# Substitutions in a minibinder against a Mucilaginibacter SRPBCC protein

The target is an SRPBCC domain-containing protein from Mucilaginibacter.

Target sequence: MMINNEMIFTKDLPNKKINVVRDFAAPLADVWAAWTEPELLDQWWAPRPYRAETKIMDFREGGMWIYAMIGPQGDSTLCKELFKTIAVQDRITNAVSFCDEEYKDNPDFPVMYWNKGFEAKGDATTVNIEITFDSEADLQTIISMGFEEGFKMGMGNLDELLAK

Starting minibinder: MSEKELYEIVSEQIDAILEERDNGDVVYGPPYIQLVKYMKELAKEAKKNPEARKRLEKLIEKLKKRNTDFANWVVKRLEKELKK

This is the structural model for those sequences.
Amino acid sequence: MMINNEMIFTKDLPNKKINVVRDFAAPLADVWAAWTEPELLDQWWAPRPYRAETKIMDFREGGMWIYAMIGPQGDSTLCKELFKTIAVQDRITNAVSFCDEEYKDNPDFPVMYWNKGFEAKGDATTVNIEITFDSEADLQTIISMGFEEGFKMGMGNLDELLAK
Amino acid sequence: MSEKELYEIVSEQIDAILEERDNGDVVYGPPYIQLVKYMKELAKEAKKNPEARKRLEKLIEKLKKRNTDFANWVVKRLEKELKK
Repeated sequence: MMINNEMIFTKDLPNKKINVVRDFAAPLADVWAAWTEPELLDQWWAPRPYRAETKIMDFREGGMWIYAMIGPQGDSTLCKELFKTIAVQDRITNAVSFCDEEYKDNPDFPVMYWNKGFEAKGDATTVNIEITFDSEADLQTIISMGFEEGFKMGMGNLDELLAK
Repeated sequence: MSEKELYEIVSEQIDAILEERDNGDVVYGPPYIQLVKYMKELAKEAKKNPEARKRLEKLIEKLKKRNTDFANWVVKRLEKELKK
């Protein structure tokens, strides 16, 4: 294998963004499916010992993914992804937030604006993500909540899923 | 629940998160959601009760000395809630 599966995680506070690059030892179609199919997302998205449980997946521009993030004590919160643009096997842009039972954004936490690119590298795939925020304070909040550590573990979960 | 009990719950949750993260464990999502709800209630009590205010100010000073990303985030949030 000529891929480097180490997550590159870069924060850029002045420009209110995070950049993530991660290679996966799987074809583009398989990586795309893992990031877009709820049955797959539920298996890898949440860092251990948390789990994701999809409530709604309406995978289309203007649709949304609603899921519960469930902790080891049975504590849970709802998360929402609102799909803005979808270019199949190429790029997704979406807004991510914690939400309530009526799917309204939780105002105590930031909205994250994701731009996910998927690119074939031979038999492997690179995922390149840019996450932007309305303010530096919002970015710092997400970092202070352990996002990097949690997302890194999720990337490892995805390696395991793709190796089956 | 009394303001003293609320203070103890918030203080214990902060300490638990700090300890887990110091050990390299992932803390994600739900604990932070719960903590913010309690911090908002604690700030309300601190505005009404001088003893609650003194306890909260001591907690803030303790967290400032800790000086981690999480501890500093808690301080900023508590100060914001106190200002309203």

Every structure and binding outcome described here is computed rather than measured.

## 1. P30S

With P30S, near the start of the binder's helix 2, predicted affinity increases. The proline rests against target Y50, D75, S76 and T77, whereas the serine makes a backbone hydrogen bond to T77. Proline has no amide hydrogen and restricts the backbone, so replacing it plausibly lets this segment settle against the target's strand. Nearby, binder Y28 shifts from target P47 and F147 toward C79 and F98. This variant becomes the current lead.

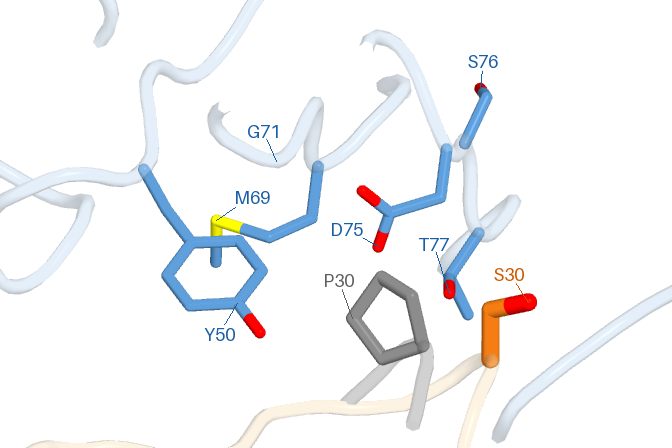
P30S beside target Y50, D75, S76 and T77, with the old side chain gray, the new one orange and target residues blue. These views use one predicted model apiece and draw its polar contacts as dashes; some don't hold up in repeat predictions, and the text doesn't count them.

## 2. Y28W

Y28W, in the binder loop preceding helix 2, is predicted to be harmless, with no real gain. Both residues make a backbone hydrogen bond to target Y50 and touch M69 and F98. The larger indole trades packing on target Y50 and C79 for M145 and F147, apparently an even exchange of hydrophobic surface. The lead keeps its tyrosine.

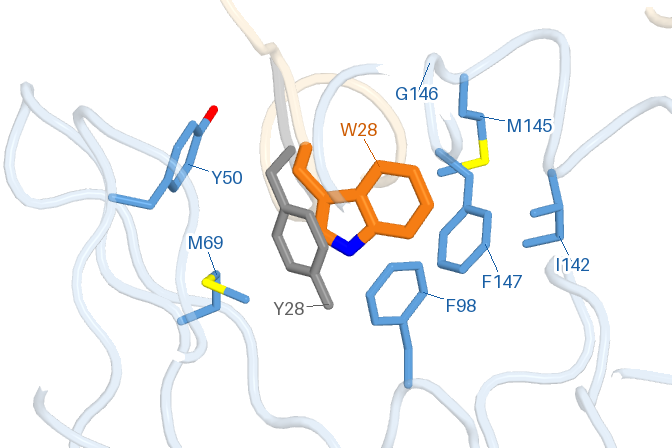
Y28W among target Y50, M69, F98, M145 and F147.

## 3. G24R, Y28E, D69E and R77Y

Together, G24R, Y28E, D69E and R77Y are predicted to diminish binding greatly. The variant cannot be placed reliably, so its contacts are unknown. In the lead, binder G24 and D69 only graze the target, while R77 forms a salt bridge with target D108. Y28E is my main suspect, since it puts a carboxylate where a ring lies against target M69 and F98, but it is not tested alone.

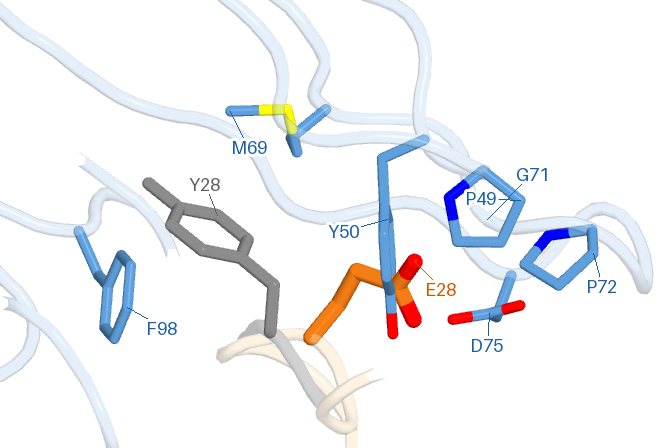
Y28E near target Y50, M69 and F98, with the variant superposed on the earlier design's pose.

## 4. K40R

Predicted affinity is essentially unchanged by K40R in helix 2. The lysine both lies against target D108 and forms a salt bridge with it, and the arginine retains the bridge. Either positive side chain seems to serve, and the lead stays as it is.

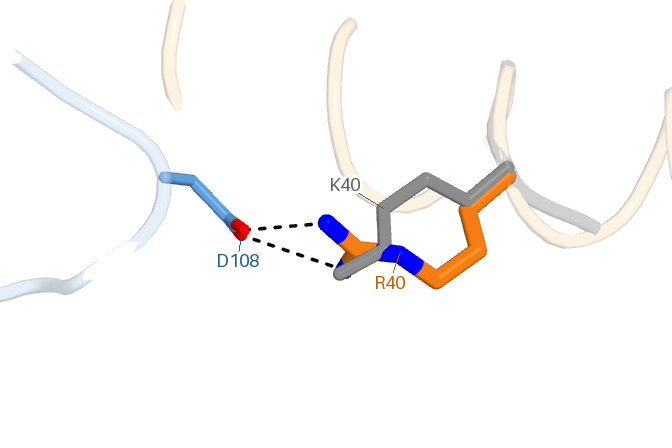
K40R next to target D108.

## 5. Y28W, K40M, W73F and R77N

The variant carrying Y28W, K40M, W73F and R77N ranks lower than the current lead. M40 and N77 cannot replace the binder's salt bridges to target D108, and F73 in helix 4 still touches target T141 but lacks the indole NH to hydrogen-bond with it. Since Y28W alone is neutral, these polar losses are the likelier cause, though their shares cannot be separated.

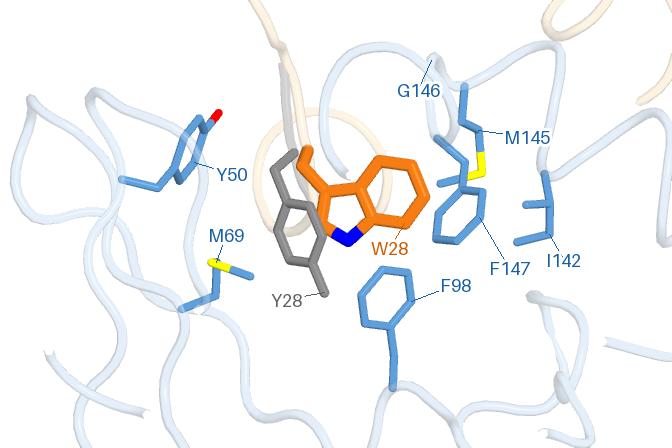
Y28W with target Y50, F98, M145 and F147.

## 6. R21V, Y28F, Y32F and I33G

R21V, Y28F, Y32F and I33G are jointly predicted to be very harmful. No dependable binding mode emerges, so I can reason only from the lead. There, binder R21 and Y32 hydrogen-bond to the target backbone at S144 and M145, respectively, and I33 covers target F98 and F109. The substitutions strip away the polar groups of R21, Y28 and Y32 and the entire side chain of I33, and glycine may also loosen helix 2.

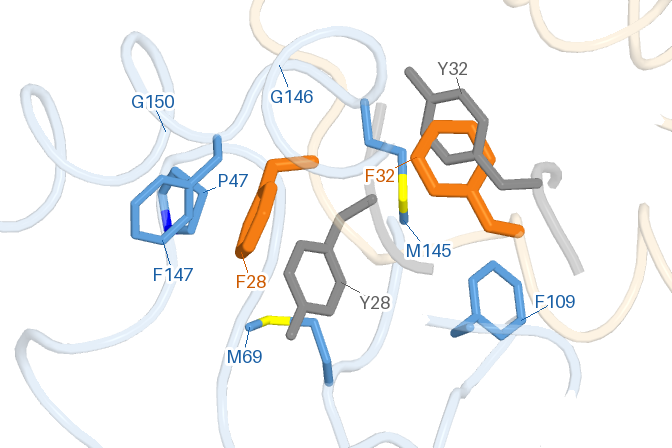
Y28F and Y32F near target M69, F109, M145 and F147.

## 7. I33V

On its own, I33V in helix 2 is expected to reduce affinity. Valine reaches the same target rings as isoleucine, F98 and F109, so the contacts give no clear explanation. Being a carbon shorter, it may fill the space less well with the neighboring loop as it stands. The lead retains I33.

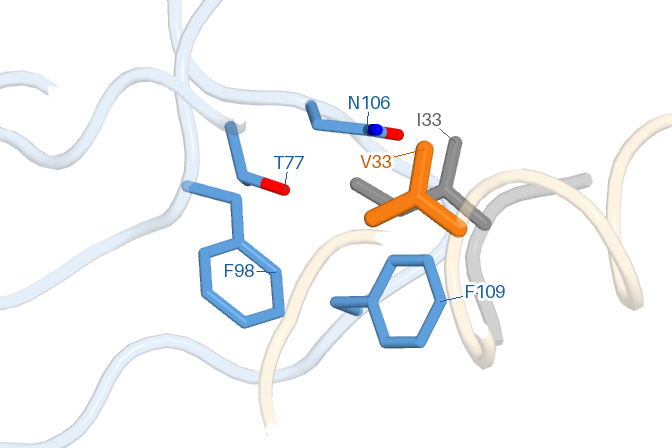
I33V beside target T77, F98 and F109.

## 8. V27I, S30T, Y32Q and F70A

Predicted affinity decreases sharply with V27I, S30T, Y32Q and F70A. Some contacts look attractive: binder I27 gains a backbone hydrogen bond with target M145, and T30 adds hydrogen bonds to target S76 and T77. However, Q32 loses the tyrosine's bond to the M145 backbone, and binder V26 leaves target Y50 and M153. F70 hardly meets the target, but trimming it could weaken the binder's own packing. Whichever matters most, the added hydrogen bonds do not compensate.

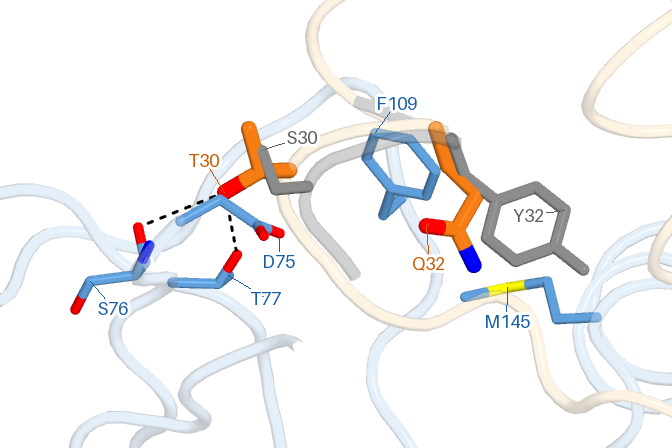
S30T and Y32Q with target D75, S76, T77, F109 and M145.

## 9. G24S, V36P, D69E and R77K

Combining G24S, V36P, D69E and R77K gives a variant that ranks far lower, and its position on the target is uncertain. In the lead, binder V36 sits within helix 2 against target D108 and F109. A proline there would interrupt the helical hydrogen bonding, making it a more plausible culprit than the other, fairly conservative substitutions.

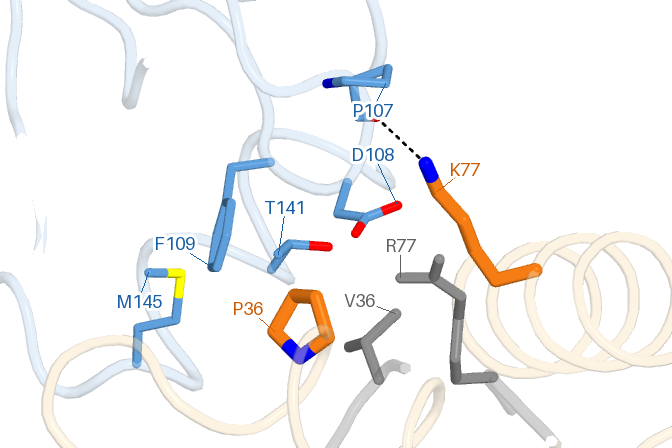
V36P and R77K near target D108 and F109.

## 10. Y28W, G29A, I33V and Q34E

Y28W, G29A, I33V and Q34E are together predicted to boost binding. Binder W28 keeps the backbone bond to target Y50 and now lies among P47, Y50, M69, F147 and G150. A29 packs against target M69 and F98, a patch the glycine scarcely reaches. V33 adds target T77 to F98 and F109, and S30 switches its hydrogen bond from T77 to D75. Neither Q34 nor E34 makes a persistent contact.

Y28W alone is neutral and I33V alone is unfavorable, so context appears to matter. Perhaps the alanine's methyl takes up space near target F98, letting the tryptophan and valine fit differently, but no variant isolates it. All four substitutions carry forward as the current lead.

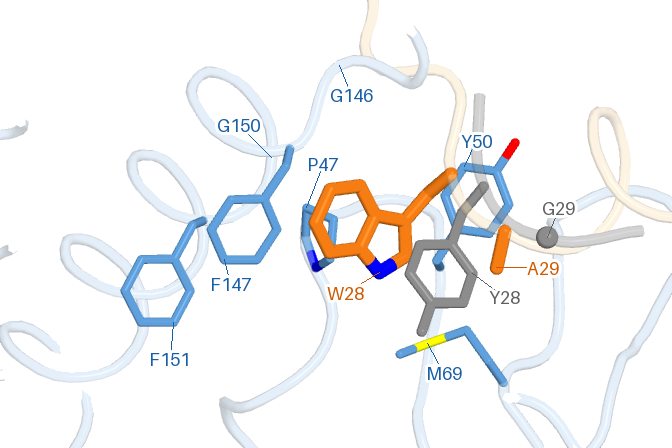
Y28W and G29A among target P47, Y50, M69, F147 and G150.

## 11. P31Y, V36T, F70L and R77Q

A large drop in predicted affinity follows P31Y, V36T, F70L and R77Q. Binder positions 31 and 70 remain marginal to the interface. T36 keeps the valine's contacts but brings a hydroxyl to the spot beside target F109, and Q77 gives up the salt bridge to D108. Binder W28 also loses its backbone bond to target Y50 and its hold on F147 and G150, suggesting that the loop is unseated indirectly.

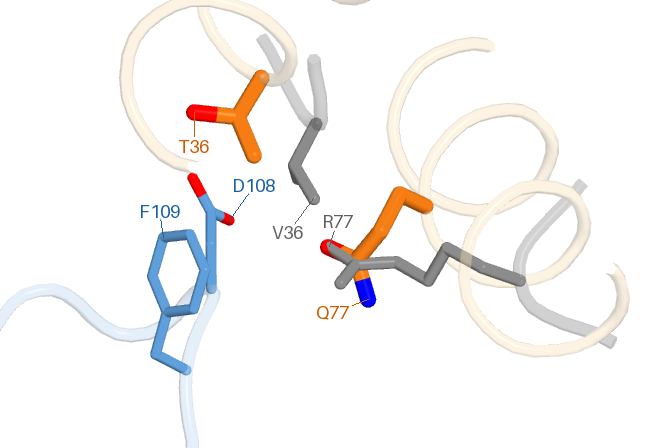
V36T and R77Q beside target D108 and F109.

## 12. Y32N

The single substitution Y32N in helix 2 is expected to reduce affinity severely. Like tyrosine, asparagine touches target M145 and hydrogen-bonds to its backbone, so that bond is evidently not sufficient. I infer that the ring supplies bulk and hydrophobic surface that a small amide cannot. Binder W28 also shifts from target P47 and G150 toward F98 and M145.

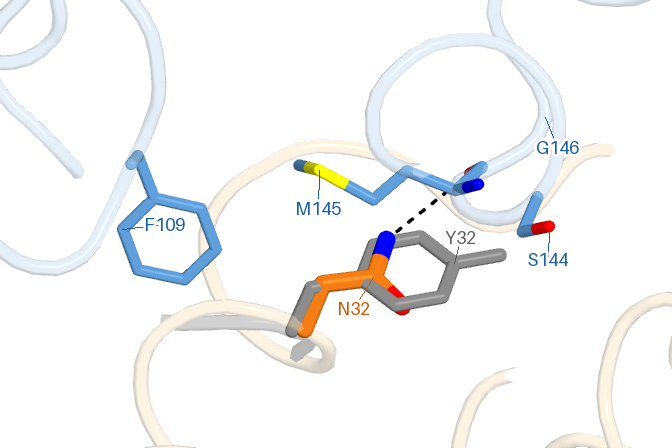
Y32N near target F109, S144, M145 and G146.

## 13. E3D, Q13I, W73F and R77V

The set E3D, Q13I, W73F and R77V is predicted to be harmless and is not carried forward. Binder positions 3 and 13, in helix 1, make no lasting target contact before or after. F73 preserves packing on target T141 and S144 without the hydrogen bond, and V77 abandons target D108. These polar contacts from helix 4 therefore look dispensable, at least while binder K40 still pairs with D108.

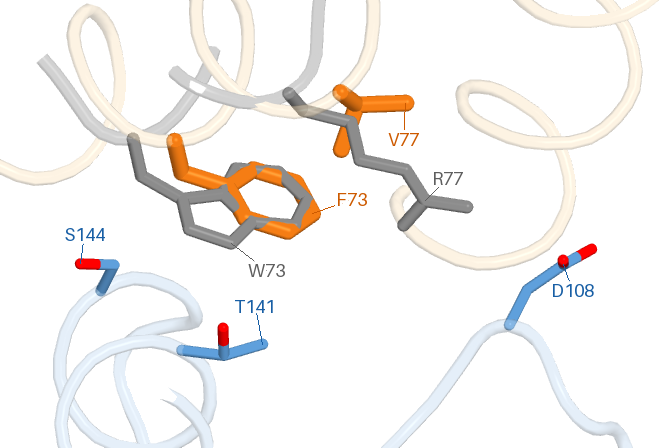
W73F and R77V with target D108, T141 and S144.

## 14. V36L, K40R, F70S and R77N

V36L, K40R, F70S and R77N are collectively predicted to diminish binding. Binder L36 keeps the valine's partners, R40 maintains a salt bridge to target D108, and S70 gains a hydrogen bond to the target's S144 backbone. N77 lets go of D108, while W28 moves off target P47 and G150. Since K40R and the loss of R77 are tolerated elsewhere, suspicion falls on the bulkier leucine or the missing F70 ring.

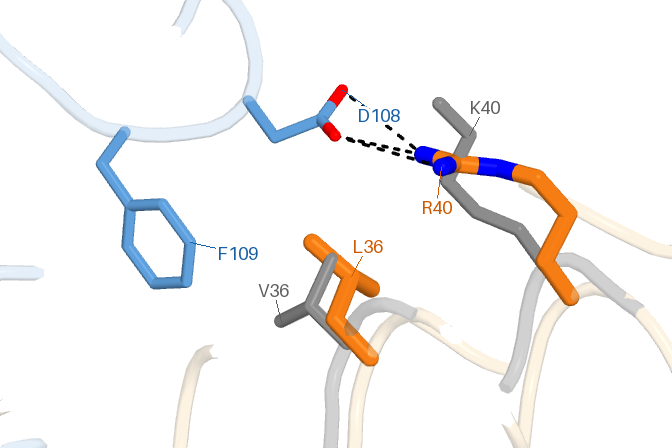
V36L and K40R next to target D108 and F109.

## 15. W28Y, S30Y, W73I and R77F

With W28Y, S30Y, W73I and R77F, the design ranks lower. Binder Y30 gives up the serine's hydrogen bond to target D75 and occupies the P47, Y50 and M69 surface formerly held by W28. Y28 moves toward target F98 and M145 and loses the backbone bond to Y50, as though the rings compete for one site. I73 and F77 also shed their predecessors' polar contacts, though similar losses are tolerated in variant 13.

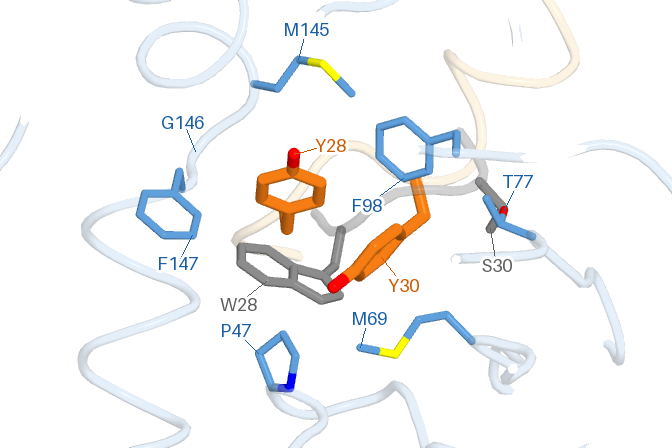
W28Y and S30Y among target P47, M69, T77, F98, M145 and F147.

## 16. R21N

R21N, in helix 1, ranks level with the current lead and is not adopted. The arginine hydrogen-bonds to the backbone of target S144, whereas the shorter asparagine finds no stable partner, so this bond seems to contribute little. Binder W28 again shifts toward target F98 and M145, which shows that this movement need not carry a penalty.

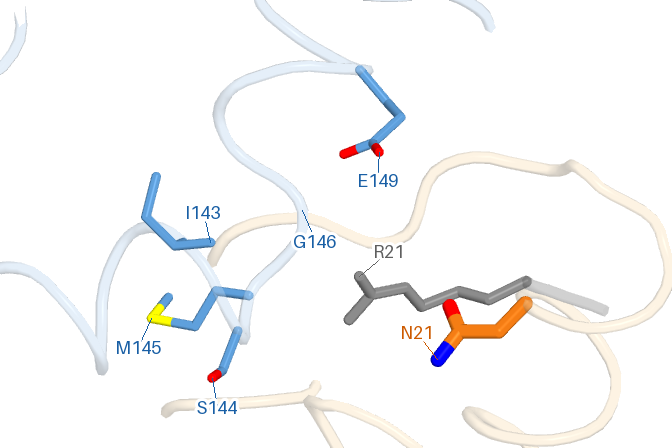
R21N near target S144, M145 and E149.

## 17. Y32S

Y32S is predicted to be strongly harmful. Serine still touches target M145 but loses the hydrogen bond to its backbone, and binder S30 and V33 no longer pack on target T77. Asparagine keeps that bond and also fares badly, so the best shared explanation is the loss of tyrosine's large ring.

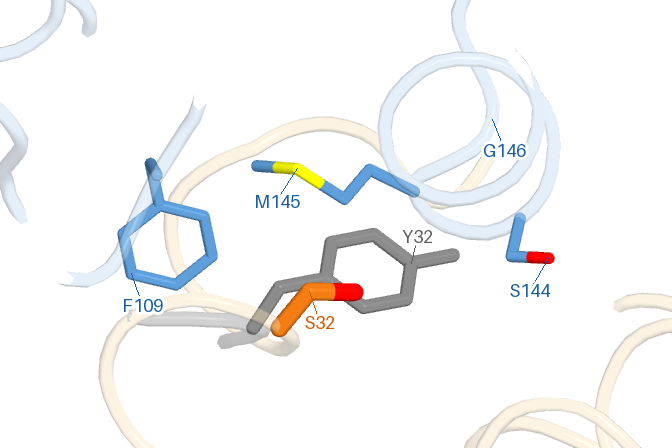
Y32S beside target F109, S144, M145 and G146.

## What the predictions favor

The best design is variant 10, carrying Y28W, G29A, P30S, I33V and Q34E. It ranks far higher than the starting design, and its interface is modelled with confidence.

Final sequence: MSEKELYEIVSEQIDAILEERDNGDVVWASPYVELVKYMKELAKEAKKNPEARKRLEKLIEKLKKRNTDFANWVVKRLEKELKK

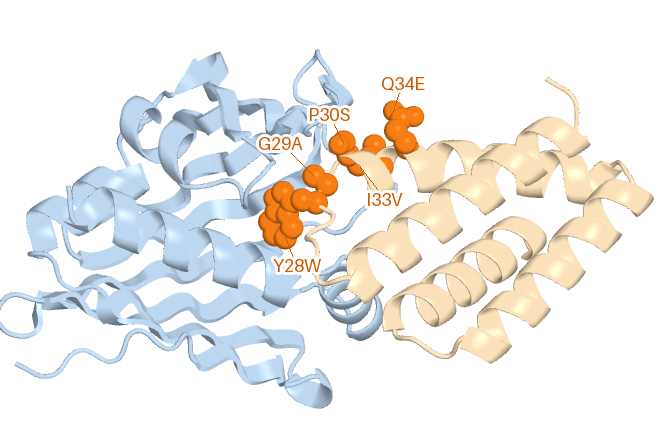
The final complex, with the target pale blue, the binder pale orange and side chains that differ from the start as orange spheres.

The predictions favor an interface centered on the binder's loop and the start of helix 2. Binder V26 covers target P47, G150 and M153, and an aromatic at 28 lies against target Y50 and M69, its backbone bonded to Y50. Tryptophan there works well alongside A29 and V33, which meet target F98, although valine without those partners ranks below isoleucine. Serine is preferred to proline at 30, beside target D75 to T77. The clearest requirement is tyrosine at 32, against target M145.

Farther along, the models support keeping valine at 36 against target F109, and lysine or arginine at 40 for target D108. The polar contacts of binder R21, W73 and R77 appear more negotiable. Small polar residues at 32 are the firmest thing to avoid. On the weaker evidence of combined substitutions, the predictions also disfavor a negative charge at 28, a large ring at 30, glycine at 33, proline at 36, replacing F70, and leaving target D108 without a positive partner.